# Side-chain swaps in a minibinder against a PadR family regulator

The target is a DNA-binding PadR family transcriptional regulator from Actinomycetota: MSIRYGLLALLERGPMYGYQLRSAFEDSIGAAWPLNIGQVYTTLGRLVRDGLVRALPEHEAGQRPYQITEAGRRALASWFDTAVNHTDRPRDELTIKLALALATPGVDVATVVSTQRAATKRALQEFVRRKVRETSTENVSGRLVLDAMIFQTEAEIRWLDHCAESLTAPSAPTAGAEQP

The starting design is a 93-residue minibinder: MSKREKQRLLERLLDEAAEAFIRAAGPEIVAGMSEAFIELIVDGVFSRGTERYLEVLEETGDYPDDEDDELDEAYWEANMARLRAALRRARDQ

Structure prediction before any mutation:
């Protein structure tokens, strides 16, 4: 996930220091992606080195605001104009784990699937609880991000159910999908 | 630099930034710090310390790649808690 563009977008609102950026990030998409303060400061350092952000003079308390540069605005605009590339899928740990489980003798793949499904169901329940607590109709971005998490989690459950059904299918070949 | 050496460097630079603030602010300001003000100072200290940390790493050829290292939220939170404690001790003296 590219938190650099998230920080650039927040800095379009005006100069901010690290705690303000962490707080604003959490308000915008925190339901989907918690952000630790270390990531904020190290990412800001990279953005300053790359000329996309500049550090402003410290306030009286020693906090240092950061400001997006014109180069940063152009990079952000270009990023919004570019579609996310889904044809070069990022490595998905779950997909890799299941592929390796199928390819590794002695692994109880059914248990791997059921363990993941239980965890995914718990995540779905949490996202639904957060959606019920979120009553503001004016927080469109937060609502849409939370909805995306729900849709993705529901789809993963459907996929895991399909995996479980495929593992019990009577047409299973004699190839390496058999349990040792 | 080893991971342990990088961690000690970061911790030293954060401590130095906090000490520099305490010296520059003076006893009246330090004694009057509210908890909200301490949070602002911790943010400034962390910003300044990590900036210097990255500068040192660039000079030594150890600047971190864009690859995410393992996220160690507990380490970062422990550093923030340590800085808060140091500022509270300075206030209460």
């Amino acid at each position: 996930m590219s938190i650099r563009y998230g920080l650039l977008a927040l800095l379009e609102r005006g100069p901010m220091y690290g705690y303000q950026l962490r707080s604003a990030f959490e308000d915008s998409i925190g339901a989907a992606w918690p952000l630790n303060i270390g990531q904020v400061y190290t990412t800001l350092g990279r953005l300053v080195r790359d000329g996309l952000v500049r550090a402003l003079p410290e306030h009286e308390a020693g906090q240092r605001p950061y400001q997006i540069t014109e180069a940063g605005r152009r990079a952000l605009a270009s990023w919004f104009d570019t579609a996310v590339n889904h044809t070069d899928r990022p490595r998905d740990e779950l997909t890799i784990k299941l592929a390796l489980a199928l390819a590794t003798p002695g692994v109880d793949v059914a248990t791997v699937v059921s363990t993941q499904r239980a965890a995914t169901k718990r995540a779905l329940q949490e996202f639904v609880r957060r959606k019920v607590r979120e009553t503001s109709t004016e927080n469109v971005s937060g609502r849409l991000v939370l909805d995306a998490m729900i849709f993705q989690t529901e789809a993963e459950i459907r996929w895991l159910d399909h995996c479980a059904e495929s593992l019990t299918a009577p047409s299973a070949p004699t190839a390496g999908a058999e349990q040792p | 630099m080893s991971k342990r050496e990088k961690q000690r460097l970061l911790e030293r630079l954060l401590d130095e930034a906090a000490e520099a603030f305490i010296r520059a602010a003076g006893p009246e300001i330090v004694a009057g710090m509210s908890e909200a003000f301490i949070e602002l100072i911790v943010d400034g200290v962390f910003s300044r310390g990590t900036e210097r940390y990255l500068e040192v790493l660039e000079e030594t050829g150890d600047y971190p790649d864009d690859e995410d290292d393992e996220l160690d939220e507990a380490y970062w939170e422990a550093n923030m808690a340590r800085l808060r404690a140091a500022l509270r001790r300075a206030r209460d003296q």

The site on the target combines helical residues, including Tyr19, Ile37, Tyr41 and the basic pair Arg46 and Arg49, with a loop spanning Glu58 to Arg64. In the starting design, the binder's third helix lies across Tyr41 and this loop, the following binder loop meets the basic pair, and the fourth helix covers Ile37.

All structures and outcomes here are predictions, with no affinity measurements behind them. Each mutant is built on and compared with the best design so far, called the parent.

## Leu40Ala/Ser47Ala/Pro64Asp

The predicted consequence of Leu40Ala/Ser47Ala/Pro64Asp for complex formation is negligible. Binder position 40 shifts from target Tyr17 to Ala61 and Gln63, and Ala47, lacking a hydroxyl, loses the hydrogen bond to target Tyr66. Meanwhile, the Asp64 backbone bonds to target Arg46, and binder Asp68 and Glu73 gain salt bridges to Arg46 and Arg22, respectively. Gains may offset losses, and the parent stays.

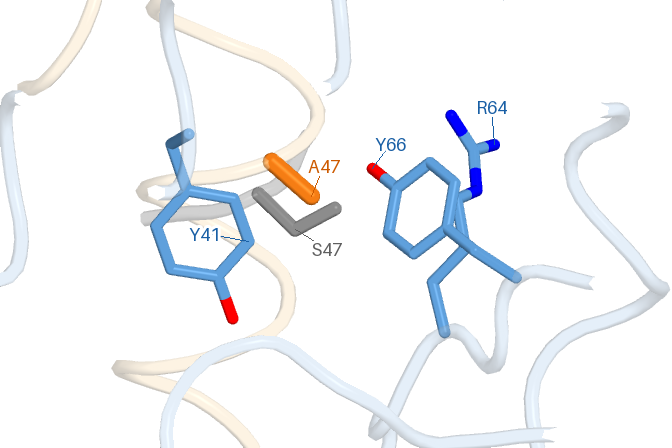
Ser47Ala beside target Tyr41, Arg64 and Tyr66, with the old side chain gray, the new one orange and target residues blue. Here and below, any dashes link polar atoms that lie close in one sampled model; the description keeps to bonds found in a majority of the models.

## Ile41Leu

Compared with the parent, the binder carrying Ile41Leu shows about the same computed affinity. Isoleucine at this third-helix position rests against target Ala61, whereas its isomer leucine only grazes it. The looser contact appears to cost little, and the swap is not kept.

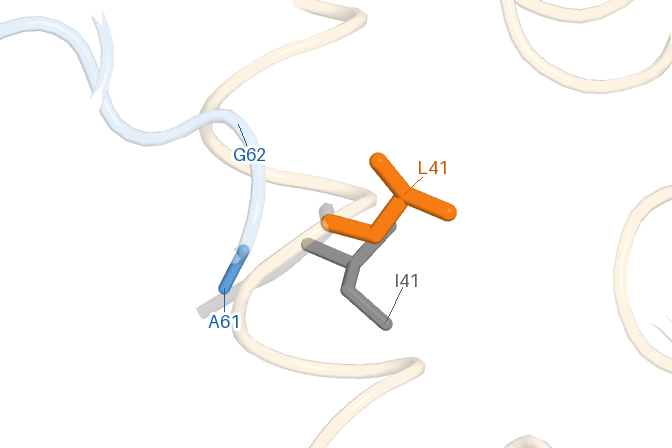
Ile41Leu next to target Ala61 and Gly62.

## Asp65Tyr

In our computational screen, Asp65Tyr is predicted to weaken binding. In the parent, this loop aspartate hydrogen-bonds through its backbone to target Arg46. The mutant cannot be placed reliably, so we can only infer that a bulky neutral ring suits this basic region less well than a small acid. Asp65 stays.

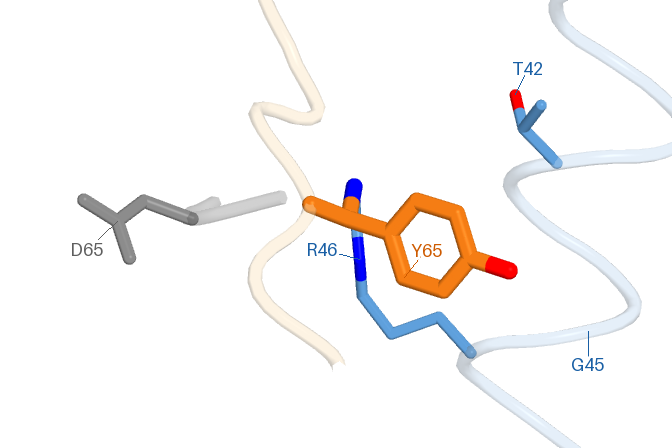
Asp65Tyr near target Thr42, Gly45 and Arg46.

## Phe21Trp/Tyr63Asp

For Phe21Trp/Tyr63Asp, the modelled consequence is a gain in binding. Phe21, in the binder's first helix, hardly reaches target Glu60 and Ala61. Tryptophan, larger and equipped with a ring NH, packs against Ala61 and hydrogen-bonds to its backbone. Asp63 gives up the tyrosine's packing against target Arg46 and Arg49, but binder Asp65 gains a salt bridge to Arg49, and binder Arg48 bonds to the target's Gly62 backbone. Neither swap is tested alone, and both pass into the new parent.

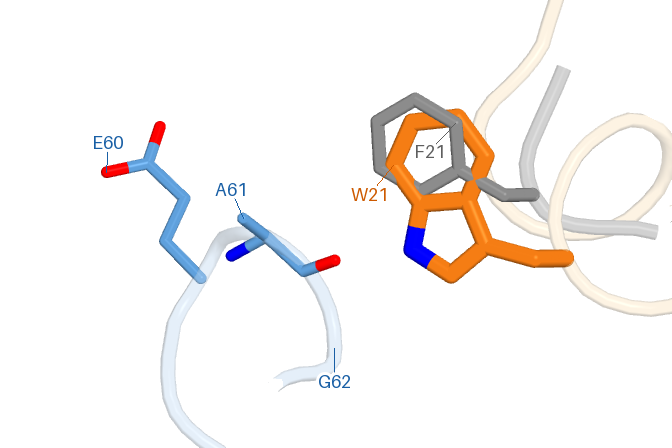
Phe21Trp beside target Glu60, Ala61 and Gly62.

## Asp65Ser

Relative to this parent, the Asp65Ser mutant shows a large loss of predicted affinity. Asp65 now forms salt bridges with both target Arg46 and Arg49, which neutral serine cannot replace, and the mutant has no dependable bound arrangement. Together with the tyrosine result, this suggests that charge matters here, beyond small size. The aspartate is retained.

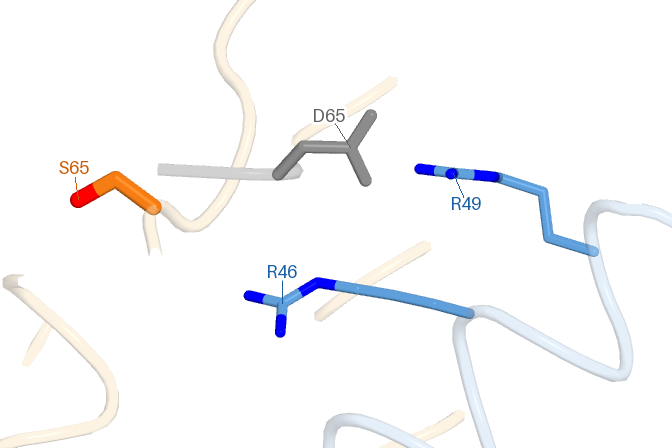
Asp65Ser, laid onto the parent's pose, with target Arg46 and Arg49.

## Gly44Ser/Glu73Leu

The screen predicts that Gly44Ser/Glu73Leu greatly weakens binding. Binder Gly44 sits just within reach of target Gly62 and Gln63, while Glu73, in the fourth helix, hydrogen-bonds to the backbone of target Ile37. Serine may crowd the target loop, and a leucine side chain cannot make that bond. With no trustworthy model of the complex, the cause remains open, and both swaps are dropped.

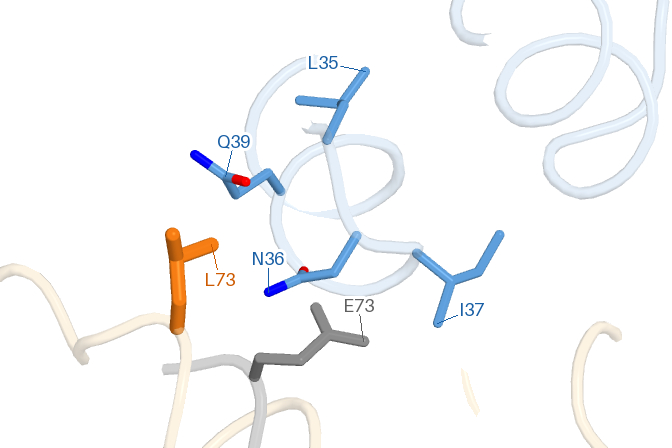
Glu73Leu near target Asn36, Ile37 and Gln39.

## Ile41Val

The computed effect of Ile41Val on complex formation is a gain. Valine packs against target Ala61 just as isoleucine does, so the contacts do not explain the result. Unlike leucine, it keeps the branch at the beta carbon, and its smaller size may fit the target loop more easily. This mutant becomes the parent.

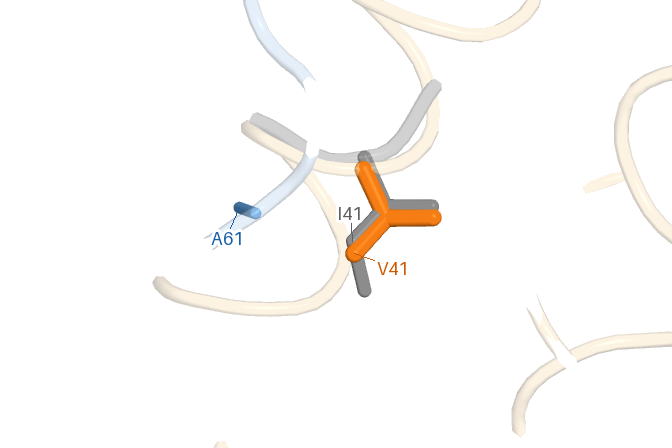
Ile41Val beside target Ala61.

## Phe46Arg

Against the parent, the binder carrying Phe46Arg shows a steep fall in expected affinity. Phe46, in the third helix, packs against target Tyr41. Arginine reaches both Tyr41 and Ile37, but brings a charge to a largely hydrophobic patch. Binder Asp43 loses its hydrogen bonds to the target backbone at Gly18 and Tyr19, and Leu40 leaves target Tyr17. A new bond from binder Glu51 to target Tyr66 apparently cannot compensate, and the swap is discarded.

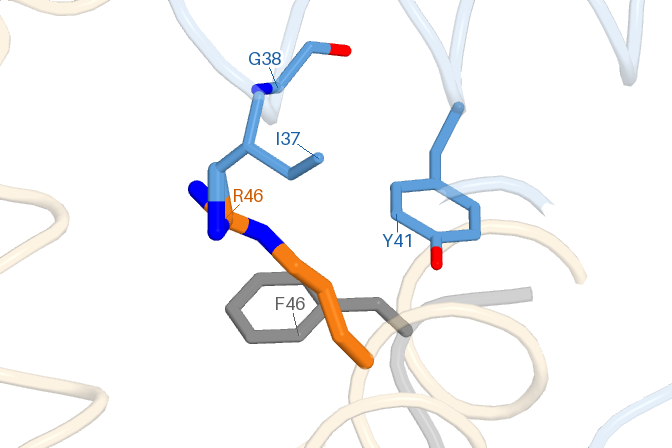
Phe46Arg with target Ile37, Gly38 and Tyr41.

## Phe46Leu/Asp63Tyr/Asp68Gly

In the screen, Phe46Leu/Asp63Tyr/Asp68Gly is predicted to strengthen binding. Leu46 keeps the contact with target Tyr41 and adds Ile37, this time without introducing a charge. Restored Tyr63 lies against target Arg46 and Arg49, where aspartate had no lasting contact, and loop position 68 makes none before or after. Binder Ser47 trades packing against target Arg64 for hydrogen bonds, and Asp43 gains contact with target Gln63, although the Pro64 backbone releases Arg46. Credit cannot be divided among the swaps, and all three are carried forward.

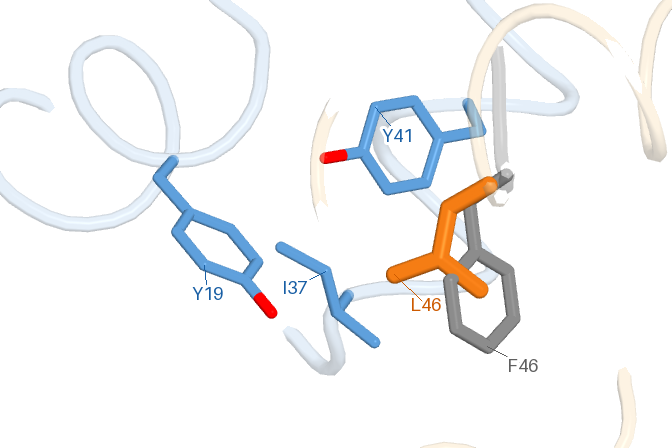
Phe46Leu with target Tyr19, Ile37 and Tyr41.

## Glu39Asp/Ser47Gln/Pro64Asp

The predicted consequence of Glu39Asp/Ser47Gln/Pro64Asp is a large loss of binding. Binder positions 39 and 64 go from marginal contact to no consistent contact. Gln47 still meets target Tyr41 and Tyr66, but replaces serine's hydrogen bonds to Arg64 with bonding to that residue's backbone. Binder Asp43 loses its bond to the target's Tyr19 backbone, and Glu70 and Glu73 leave target Gln39 and Asn36. The longer glutamine may displace the helix, though it is not tested alone. The parent stands.

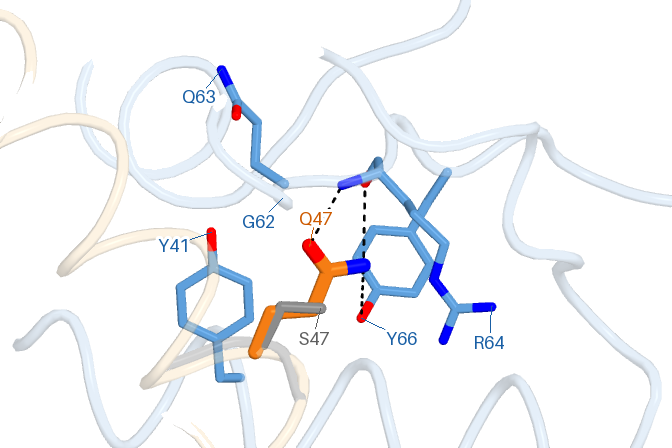
Ser47Gln among target Tyr41, Arg64 and Tyr66.

## Glu67Asp

Compared with the parent, the Glu67Asp mutant shows essentially unchanged modelled affinity. Either acid in this binder loop only brushes the target's N-terminal residues and Arg46. Shortening it preserves the charge, and the lost contact between binder Glu70 and target Gln39 seems to matter little. Glu67 is kept.

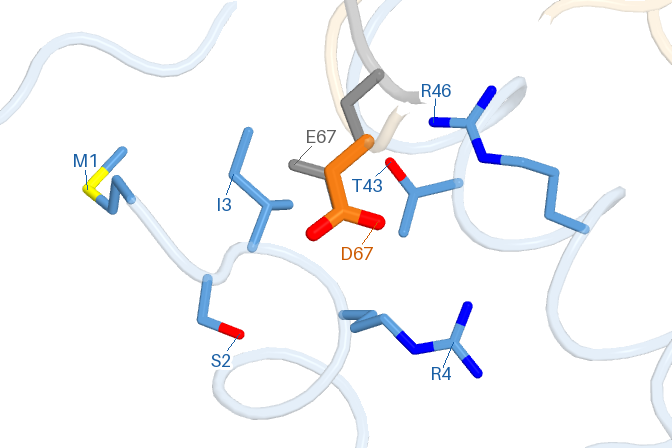
Glu67Asp near target Ser2, Ile3, Arg4 and Arg46.

## Leu40Glu/Leu46His/Ser47Arg

Our screen predicts much weaker binding for Leu40Glu/Leu46His/Ser47Arg. Glu40 packs against target Gln63, which leucine only skims, while His46 keeps target Ile37 but loses Tyr41. Arg47 gains a salt bridge to target Glu58, yet forfeits serine's bonds to Arg64 and Tyr66 and puts a positive charge beside Arg64. Binder Trp21 and Phe37 also lose their hold on target Ala61 and Glu60, respectively. The losses plausibly outweigh the new contacts, and no swap is adopted.

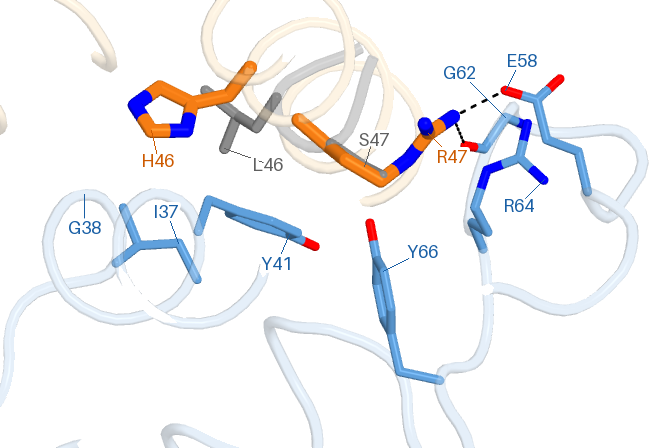
Ser47Arg and Leu46His with target Ile37, Tyr41, Glu58 and Arg64.

## Leu46Tyr/Ser47Glu

For Leu46Tyr/Ser47Glu, the computed result is a severe loss of binding. No convincing complex emerges, so interpretation rests on the parent, where both binder residues pack against target Tyr41. Tyrosine adds bulk and a hydroxyl at a hydrophobic contact, and glutamate may be too long to reproduce serine's hydrogen bonds, despite a charge complementary to target Arg64. The parent is unchanged.

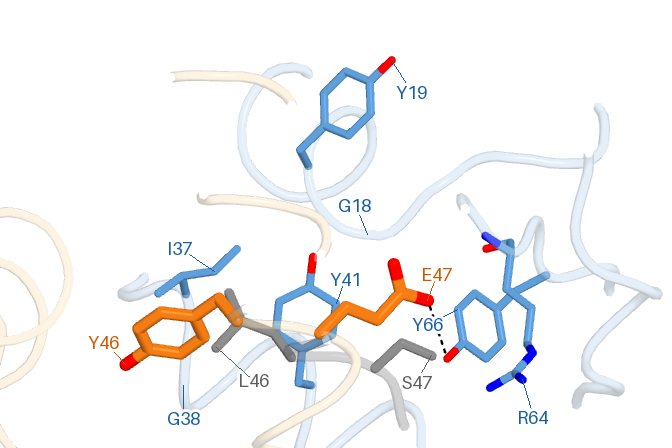
Ser47Glu and Leu46Tyr with target Ile37, Tyr41, Arg64 and Tyr66.

## Phe37Val/Leu46Ile

Relative to the parent, the binder carrying Phe37Val/Leu46Ile shows lower predicted affinity. Phe37, in the third helix, covers target Glu60 and Ala61, whereas the smaller valine scarcely reaches Ala61. Ile46 retains leucine's partners, target Ile37 and Tyr41, but packing elsewhere against target Asn36, Gln63 and Arg64 is lost. Either the missing ring or the altered branching could be responsible, and neither swap is kept.

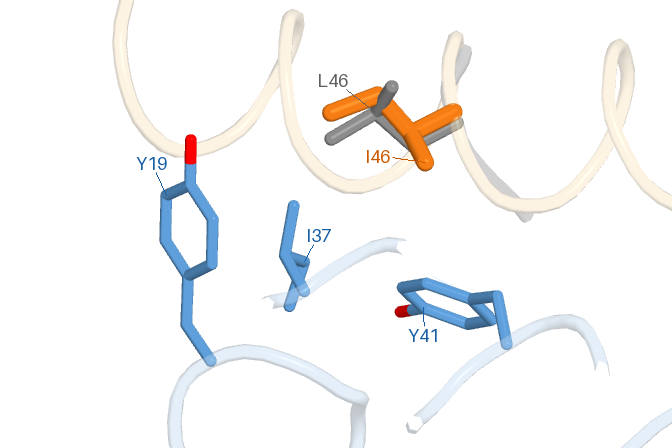
Leu46Ile with target Tyr19, Ile37 and Tyr41.

## Glu39Pro/Leu40Glu/Glu51Pro

In the screen, Glu39Pro/Leu40Glu/Glu51Pro is predicted to weaken binding sharply. Binder positions 39 and 40 have little target contact before or after, but Pro51 removes a salt bridge to target Arg64. Binder Ser47 and Trp21 also lose their hydrogen bonds to Arg64 and Ala61, respectively. Proline lacks the backbone NH that a helix uses, so two of them probably distort the third helix. The mutant is set aside.

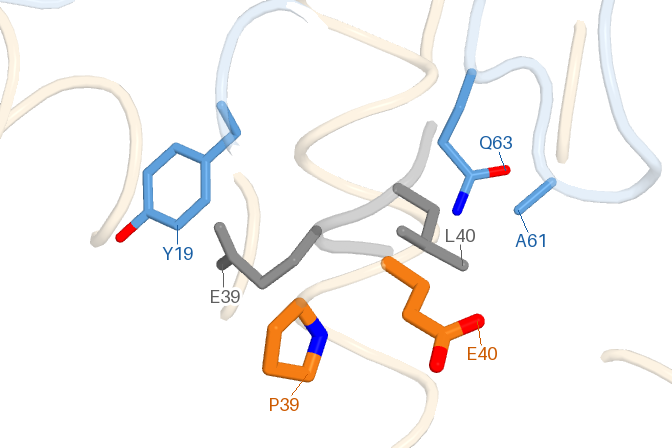
Leu40Glu and Glu39Pro near target Tyr19, Ala61 and Gln63.

## Phe21Trp/Ile41Val/Phe46Leu/Asp68Gly

The best design of the series carries these four net swaps and is predicted to bind far better than the start, with a confidently modelled interface: MSKREKQRLLERLLDEAAEAWIRAAGPEIVAGMSEAFIELVVDGVLSRGTERYLEVLEETGDYPDDEGDELDEAYWEANMARLRAALRRARDQ

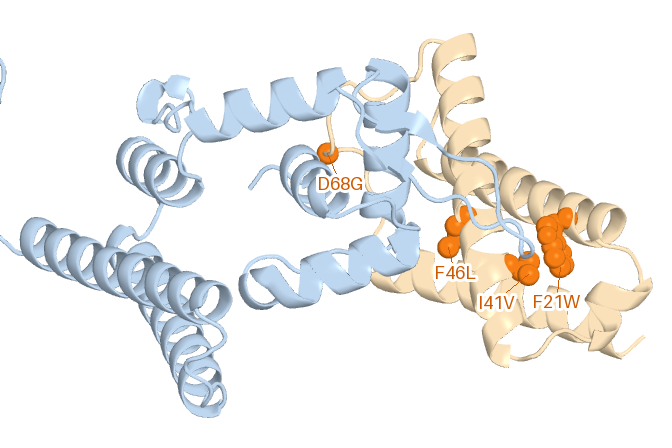
The whole final complex, with the target pale blue, the binder pale orange and side chains that differ from the start as orange spheres.

The predictions favor an intact third helix at the center of the interface. There, binder Asp43 hydrogen-bonds to target Tyr41 and the Tyr19 backbone, and a nonpolar residue at 46, leucine in the best design, covers Ile37 and Tyr41. Position 47 appears to need a small side chain, with serine bonding to target Arg64 and Tyr66. Binder Arg48 and Glu51 pair with target Glu58 and Arg64.

Around target Ala61, the favored binder combination is Trp21, Phe37 and a compact Val41. Near the target's basic pair, it is an aromatic Tyr63 and an acidic Asp65, although the latter's salt bridges are not among the final contacts. In the fourth helix, Trp76 and Met80 cover target Ile37, while Glu73 and Glu77 pair with Arg22.

The predictions disfavor arginine at binder position 46 and removal of the acid at 65. On the less direct evidence of combined swaps, they also argue against long side chains at 47, polar rings at 46, a small residue at 37, replacing Gly44 and Glu73 together, and proline within the third helix.